# A nanobody against the helix, loop and strand of a DUF3768 domain

A surface that mixes nonpolar side chains with exposed backbone asks two things of a binder: cover the first closely, and supply hydrogen-bond partners for the second. The DUF3768 domain-containing protein from Hyphomicrobiales posed this problem at a site where a short loop and a strand lay beside a helix.

Target sequence: MSNDPAIVAKIRELNDQLRTTATGGKIVIVGALSGQPLSEHAAALSHVRRFDKFDEGNDPYGEHDFGAFEIDGQRYHWKIDYFALDEMSGSEHPEDPNVTVRVLSIYYAEDQ

Starting nanobody: DVQLVESGGGLVQPGGSLRLSCAASGRTFSTSVMGWFRQAPGKAREFVVAIMTEDMIFDAVSLEGRFTISRDNAKNTVYLQINSLRPEDTAVYYCASEELDGGGLTLNFDELAYWGQGTLVTVSS

A model of the two together, with the target as the first chain:
């Protein structure tokens, strides 16, 4: 976690890029949701792409790395994790895409 | 496996419009993600727009909605409508695709599996 506003802004920019364009990283559907029809995958992706409900309660550091939404009573989470290039450990510099593999996961909230 | 052939490129005046086509052959077209990318001379390839199941569309916000993707499953073809063309839109435009499997969806539009040869769009200055 960084307190440098410029670093936080860069992380947020990269996270927003991945969430809204599926570029700059990977978007993966995991857990029980992965076994559902492609139509449910598409609906979840659409909500993640449009997600804009960030506040101090769910986004206290301003990185735009987590969100929760609901479709027809089913609760979903999405989150972004920052891995080193070997994808086996965390990135030392999440603001640097040259040393970071950025992964956005979508899953049912109860599958945490 | 999958072959992608772009067409429709050419020389066009600023402010004009152009429609590119990408004909796909091989696997089931309706279960694929299809996207358009472009590469201007001396620049990195950039994402333009993609479409997947349920006609869900991802687009590059910086292109101000001037690029519209559509799909005709009966013809195994996806189209890119480019409006209000500007000299900076001059590039080779590539069609790319990835097959969606039923197991675990992974999307990475930077690294789609299949790519066409590209079609050149030139906007005169």
């Amino acid at each position: 976690m960084s307190n440098d506003p410029a670093i936080v802004a860069k992380i947020r920019e990269l996270n927003d890029q991945l969430r809204t364009t599926a570029t700059g990283g990977k978007i993966v559907i995991v857990g029980a949701l992965s076994g559902q029809p492609l139509s449910e995958h598409a609906a979840a992706l659409s909500h993640v792409r449009r997600f804009d409900k960030f506040d101090e309660g769910n986004d206290p550091y301003g990185e735009h790395d987590f969100g929760a939404f609901e479709i027809d009573g089913q609760r979903y989470h999405w989150k972004i994790d920052y891995f080193a290039l070997d994808e086996m450990s965390g990135s030392e510099h999440p603001e640097d895409p040259n040393v970071t593999v950025r992964v956005l996961s979508i899953y049912y909230a109860e599958d945490q | 496996d999958v072959q992608l052939v772009e067409s429709g490129g050419g020389l066009v005046q600023p402010g004009g419009s152009l429609r590119l086509s990408c004909a796909a052959s091989g696997r089931t077209f309706s279960t694929s993600v299809m996207g358009w990318f472009r590469q201007a001379p001396g620049k990195a390839r950039e994402f333009v727009v993609a479409i997947m199941t349920e006609d869900m569309i991802f687009d590059a916000v910086s292109l101000e909605g001037r690029f519209t993707i559509s799909r005709d499953n009966a013809k195994n073809t996806v189209y890119l409508q480019i409006n209000s063309l500007r000299p900076e839109d001059t590039a080779v435009y590539y069609c790319a695709s990835e097959e969606l499997d039923g197991g675990g969806l992974t999307l990475n539009f930077d690294e789609l599996a299949y790519w066409g040869q590209g079609t050149l769009v030139t906007v005169s200055s």

Residues are numbered sequentially along each chain, without an antibody numbering scheme. All structures and binding changes were computed by prediction, and none was measured in the laboratory.

The target's site comprised a helical turn at Thr20 and Thr21, a loop from Ala22 to Gly25, a strand from Lys26 to Ile29, and a helix face from Leu38 to Arg49. The nanobody laid CDR3 along the loop and strand, and CDR2 mainly against the helix. Each mutant was made from, and compared with, the best design so far, called the template.

## The loop and its flanks

The first mutant carried Asp110Leu in CDR3. The aspartate had rested against the target's Thr23 and hydrogen-bonded to the backbone of Gly24. The edit was predicted to diminish binding sharply, and the starting design remained the template. No reliable bound arrangement emerged. Leucine has a similar branched shape but cannot accept a hydrogen bond, so it probably left the loop backbone without a partner.

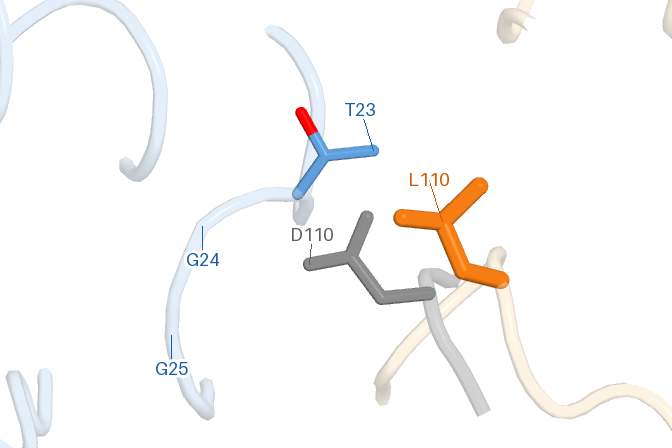
Asp110Leu beside the target's Thr23, Gly24 and Gly25, with the old side chain in gray, the new one in orange and target residues in blue. Throughout, dashed lines are the polar contacts of just the one model drawn; the description keeps to bonds found in a majority of the models.

Phe58Trp/Leu107Ile changed both CDR2 and CDR3. Phe58 had touched the target's Thr21, Ala22 and Arg49, while Leu107 lay against Leu45 and shared a backbone hydrogen bond with Ile27. The pair was predicted to boost binding, and this mutant became the template. Ile107 kept the leucine's contacts. Trp58 still covered the target's Thr21 and Ala22 but met Leu45 in place of Arg49, and the binder's Thr106 gained contact with the target's Lys26. The larger ring may have bridged loop and helix better, although this mutant alone could not apportion the credit.

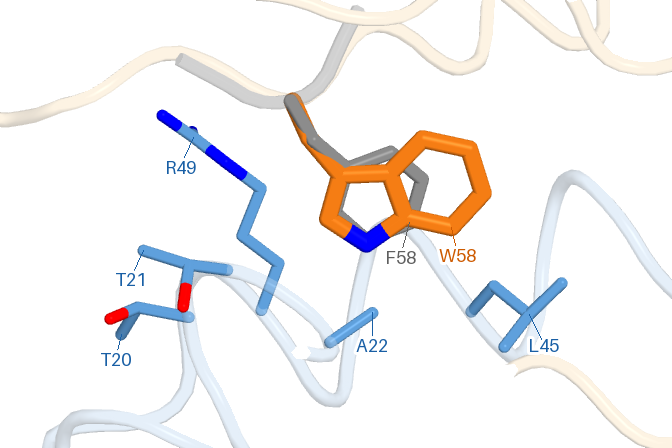
Phe58Trp with the target's Thr20, Thr21, Ala22, Leu45 and Arg49.

Asn108Asp put a charge on a binder residue that had only grazed the target's Ala22, Gly25 and Lys26. Predicted binding was essentially unchanged, and the edit was not kept. The aspartate stayed just as peripheral, forming no salt bridge with the target's Lys26, and the binder's Thr106 lost its contact with that lysine.

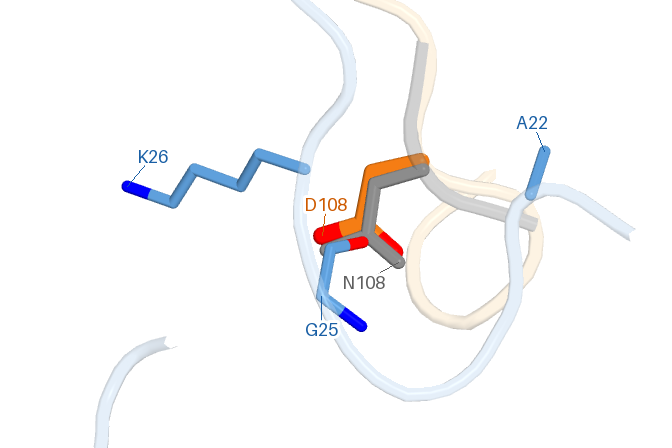
Asn108Asp near the target's Ala22, Gly25 and Lys26.

Trp58Phe restored the original ring while retaining Ile107. The tryptophan had covered the target's Thr21, Ala22 and Leu45. Reversion was predicted to diminish binding greatly, so Trp58 stayed. Phenylalanine touched the target's Thr20, Thr21, Ala22 and Arg49 but missed Leu45, and the binder's Met52 lost its hold on the target's Leu38 and Ala42. This comparison pointed to tryptophan as the source of the earlier gain, perhaps because it also helped seat CDR2 on the helix.

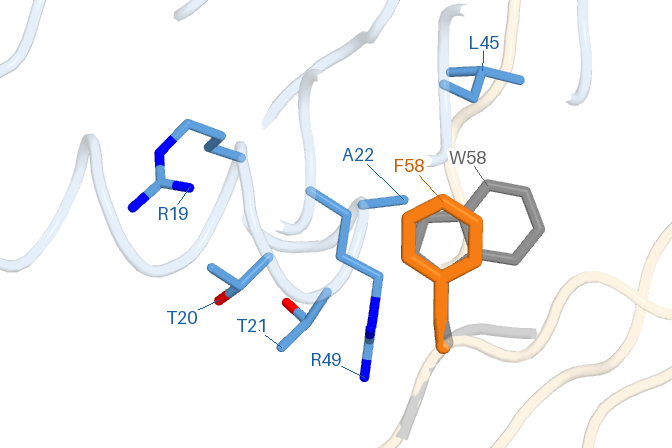
Trp58Phe with the target's Thr21, Ala22, Leu45 and Arg49.

## CDR3 along the strand and loop

Thr106Ile exchanged a hydroxyl for more hydrocarbon where the binder had met the target's Lys26 and Val28. The prediction showed no appreciable change in binding, and threonine was retained. Isoleucine touched only Val28, while the binder's Trp58 picked up the target's Arg49. Either β-branched side chain apparently served beside the strand.

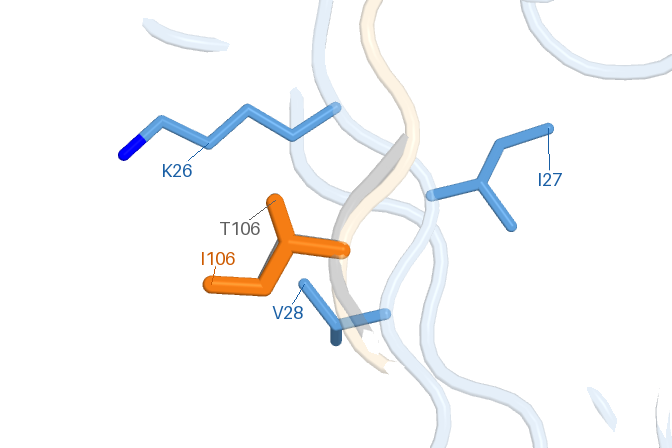
Thr106Ile against the target's Lys26, Ile27 and Val28.

Phe109Tyr added a single hydroxyl. The binder's phenylalanine had nestled against the target's Thr21 and Ala22, with a backbone hydrogen bond to the latter. Binding was predicted to diminish steeply, and the template stood. The mutant could not be placed on the target with confidence. The ring's tip may have occupied a space with neither room nor a partner for a polar group.

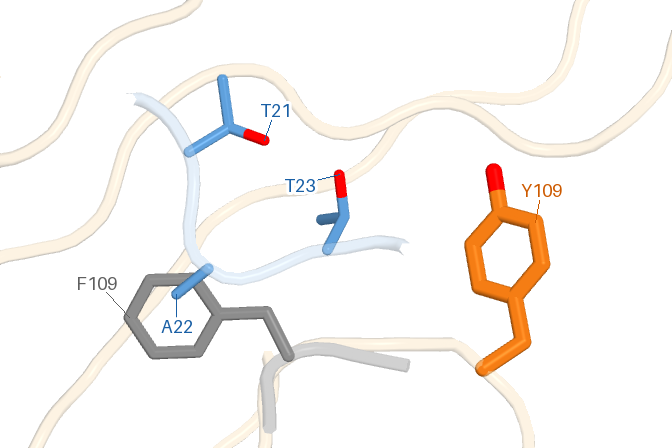
Phe109Tyr, overlaid on the template's pose, with the target's Thr21, Ala22 and Thr23.

Asn108Tyr/Phe109Asn moved the aromatic ring one position along CDR3. Asn108 had skimmed the target's loop and Lys26, whereas Phe109 had pressed on Thr21 and Ala22. Together the edits were predicted to diminish binding severely, and neither was adopted. The complex had no dependable pose. Losing nonpolar bulk at position 109 was a plausible cause, but crowding by Tyr108 could not be excluded.

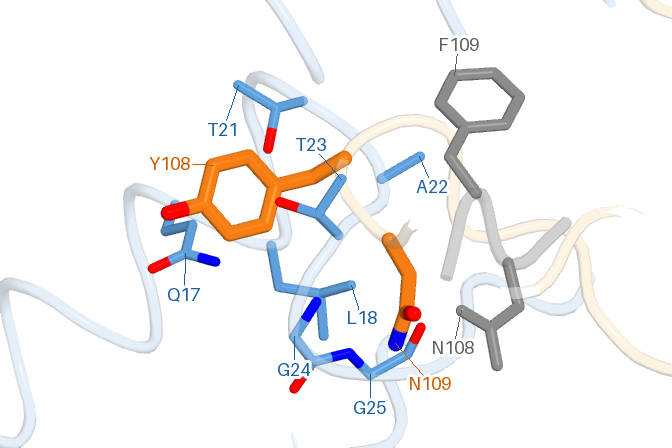
Asn108Tyr/Phe109Asn, overlaid on the template's pose, with the target's Leu18 and Thr21 through Gly25.

In Leu105Tyr/Phe109Arg, the replaced leucine had touched the target's Ile29 and His41 and made a backbone hydrogen bond with Ile29. The phenylalanine had covered the target's Thr21 and Ala22. This combination was predicted to diminish binding greatly and was discarded. Its binding mode was too uncertain to inspect. A charge in the phenylalanine's place could have been costly, though the two edits were not separable here.

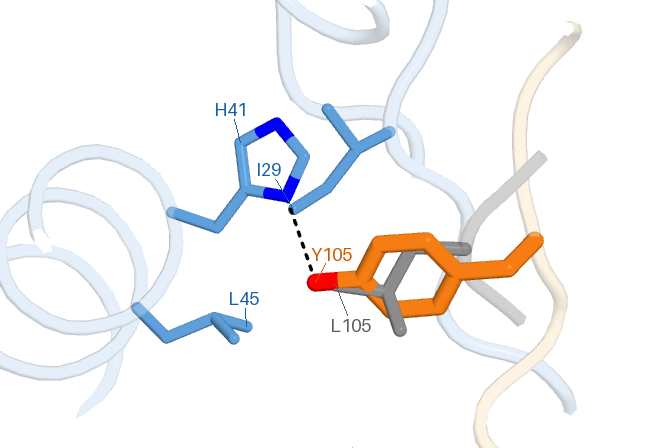
Leu105Tyr with the target's Ile29, His41 and Leu45.

Ile57Leu/Phe109Leu paired an edit in CDR2, where Ile57 had brushed the target's Arg49, with another replacement of the ring on Thr21 and Ala22. Binding was predicted to remain about level, so the template was kept. Leu109 preserved both packing and the backbone bond with the target's Ala22, and the backbone of Leu57 hydrogen-bonded to Arg49. Contacts lapsed between the binder's Trp58 and the target's Leu45, and between the binder's Thr106 and the target's Lys26. Unless one edit masked the other, position 109 seemed to need nonpolar character more than aromaticity.

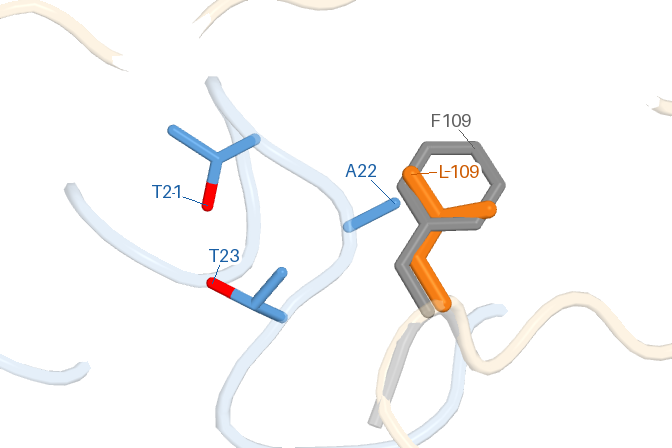
Phe109Leu with the target's Thr21, Ala22 and Thr23.

## The helix face

Met56Phe/Trp58Phe altered two CDR2 residues. Met56 had stretched across the target's Ala42, Leu45, Ser46 and Arg49, and Trp58 had spanned Thr21, Ala22 and Leu45. A large drop in binding was predicted, and both edits were dropped. Phe56 scarcely reached the target's Ala42, and Phe58 only skimmed Leu45 and Arg49. The rigid ring at 56 may have fitted the helix poorly, but Trp58Phe had already been very costly by itself.

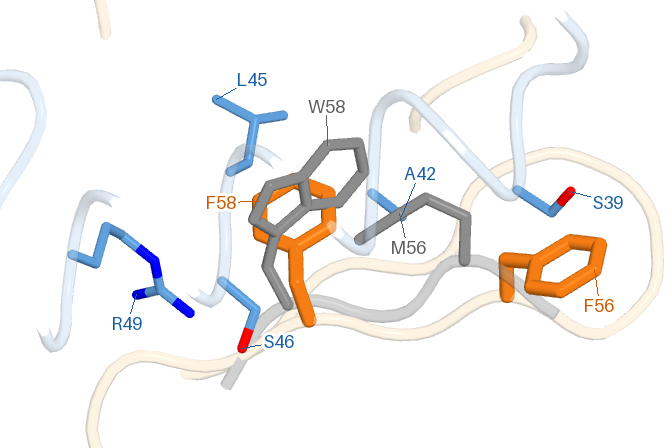
Met56Phe/Trp58Phe, with the template overlaid on the mutant's pose, beside the target's Ala42, Leu45, Ser46 and Arg49.

Met56Pro changed only the methionine lying along that stretch of helix. It was predicted to diminish binding substantially, and Met56 stayed. Proline touched the target's Ala42 and Ser46 but fell short of Leu45 and Arg49, although the binder's Trp58 now reached Arg49. Methionine's length and flexibility probably let it follow the helix surface, and proline may also have constrained the CDR2 backbone.

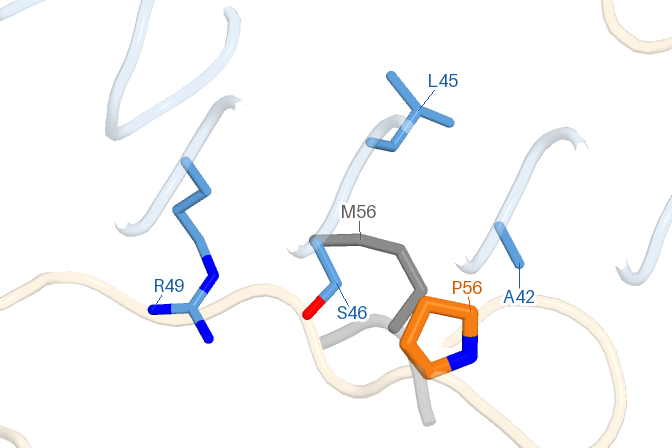
Met56Pro against the target's Ala42, Leu45, Ser46 and Arg49.

Leu105Tyr was then made on its own, replacing the leucine that had contacted the target's Ile29 and His41. The edit was predicted to boost binding and was carried into a new template. Tyrosine gave up the packing and backbone bond with Ile29, but lay against the target's Leu38 and His41 and hydrogen-bonded to the histidine. A ring with a polar tip evidently suited this mixed patch. The result also implicated Arg109 in the loss seen with Leu105Tyr/Phe109Arg.

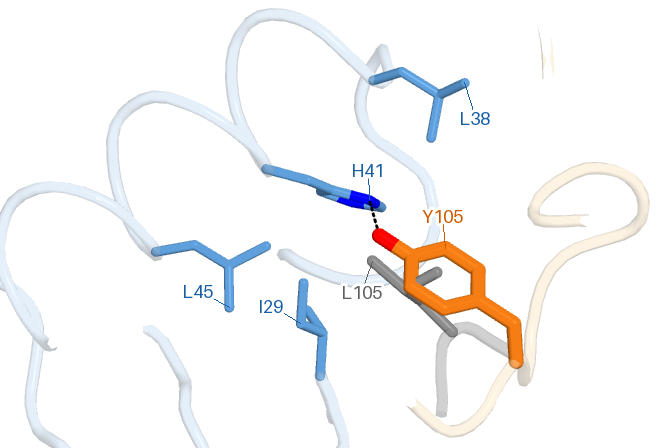
Leu105Tyr with the target's Ile29, Leu38, His41 and Leu45.

Asp55Phe replaced a CDR2 residue that had made only glancing contact with the target's Ser46. Binding was predicted to diminish sharply, so aspartate was retained. The phenylalanine found no lasting partner, and the binder's Thr53 lost contact with the target's Ala42. These small changes did not explain so large an effect, though aspartate may have supported the shape of CDR2.

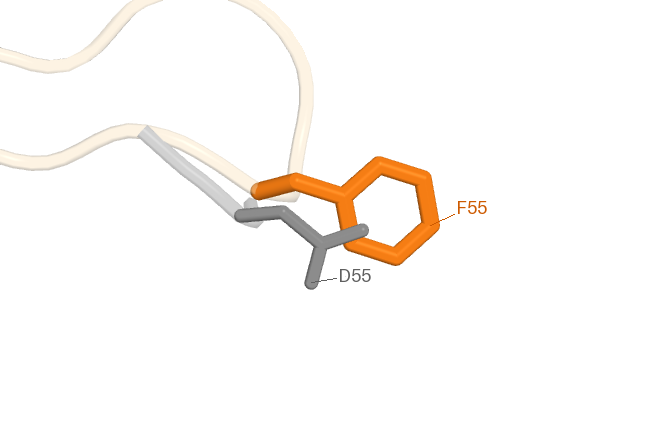
Asp55Phe, with no target residue near enough to be drawn.

Trp58Val put a small branched residue in place of the ring covering the target's Thr21, Ala22 and Leu45. The predicted loss of binding was large, and the template was unchanged. No trustworthy pose was obtained. Valine was presumably too short to join loop and helix, extending the trend seen with phenylalanine.

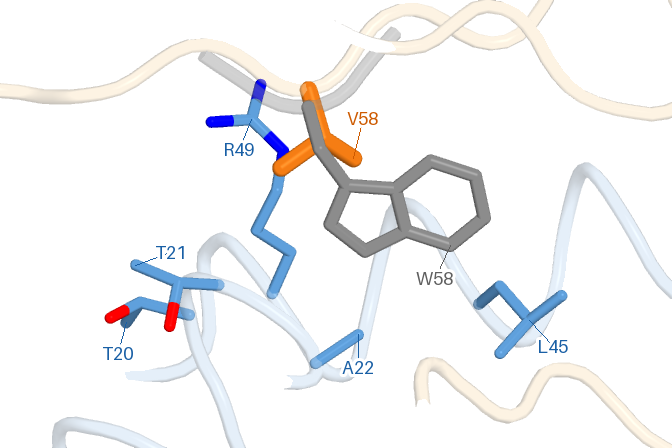
Trp58Val, overlaid on the template's pose, with the target's Thr21, Ala22, Leu45 and Arg49.

## The rim and the strand

Thr53Val/Asn108Thr changed a binder threonine that had rested on the target's Ala42 and the asparagine at the fringe of Ala22, Gly25 and Lys26. The mutant was predicted to diminish binding and was set aside. Val53 touched the target's Leu38, and Thr108 hydrogen-bonded to the backbone of Gly25. The binder's Glu54 gained contact with the target's Ser39 and Ala42, as did its Trp58 with Thr20. However, the binder's Met52 lost the target's Leu38, His41 and Ala42. That loss may have outweighed the gains, but neither edit could be singled out.

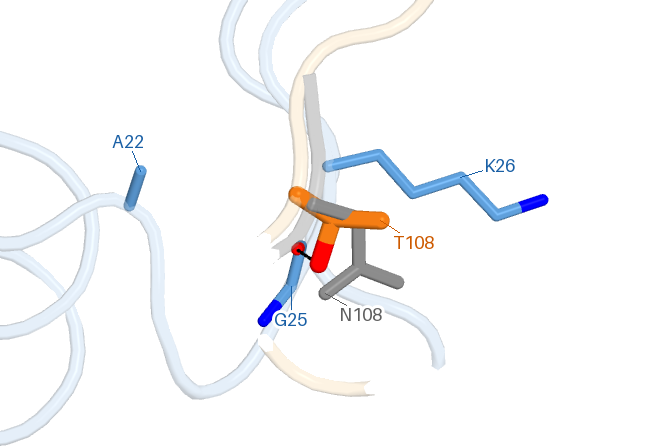
Asn108Thr with the target's Ala22, Gly25 and Lys26.

Thr31Ala trimmed a CDR1 residue that had leaned on the target's Leu38. Predicted binding held roughly steady, and the edit was not adopted. Alanine hardly reached Leu38, and the binder's Met52 lost the target's His41, suggesting that both contacts were of minor importance.

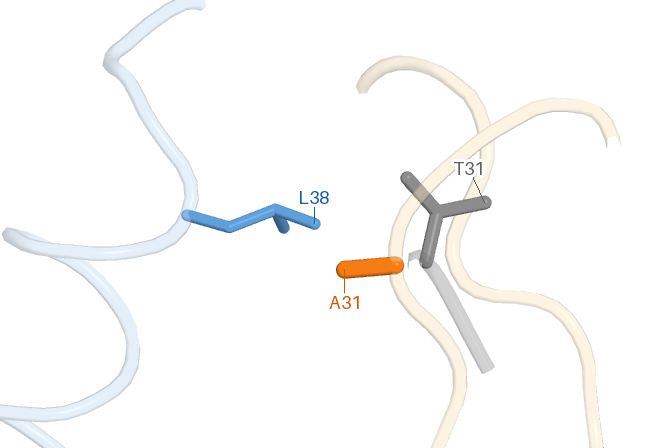
Thr31Ala beside the target's Leu38.

Ile107Asn introduced an amide where the binder had packed against the target's Leu45 and formed a backbone hydrogen bond with Ile27. It was predicted to diminish binding greatly, and isoleucine stayed. The mutant lacked a well-defined pose. Leucine and isoleucine had both fitted here, so the likely cost was burying a polar group on a nonpolar surface.

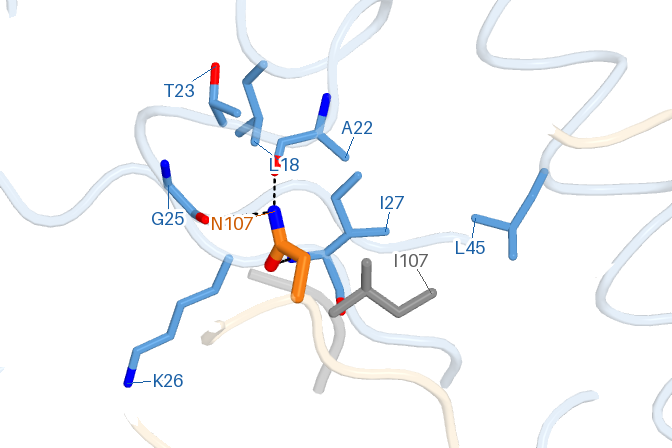
Ile107Asn with the target's Leu18, Ala22, Ile27 and Leu45.

## The whole interface

The best design carried Phe58Trp/Leu105Tyr/Leu107Ile. It was predicted to bind far better than the starting nanobody, with a confidently modelled interface.

Final nanobody: DVQLVESGGGLVQPGGSLRLSCAASGRTFSTSVMGWFRQAPGKAREFVVAIMTEDMIWDAVSLEGRFTISRDNAKNTVYLQINSLRPEDTAVYYCASEELDGGGYTINFDELAYWGQGTLVTVSS

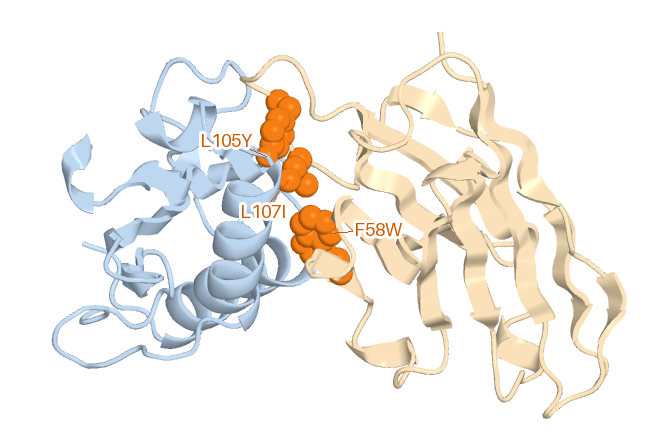
The final complex, with the target in pale blue, the nanobody in pale orange and the side chains that differ from the start as orange spheres.

The predictions favored nonpolar cover from the target's Thr21 and Ala22 across to Leu45. At binder position 58, that meant tryptophan over smaller residues. Position 107 suited a branched aliphatic side chain, and position 109 suited phenylalanine or apparently leucine. Both also made backbone hydrogen bonds, to the target's Ile27 and Ala22 respectively. Along the target's helix, the favored arrangement kept the binder's flexible Met56 and the neighboring Met52 in close contact.

Polar groups were favored where they had partners: the binder's Tyr105 at the target's His41, and its Asp110 at the backbone of Gly24. Binder positions 31, 106 and 108 tolerated modest single edits without predicted gain. The predictions argued against polar or charged groups at 107 and 109, proline at 56, and nonpolar replacements for Asp110 or Asp55, even though the latter hardly met the target.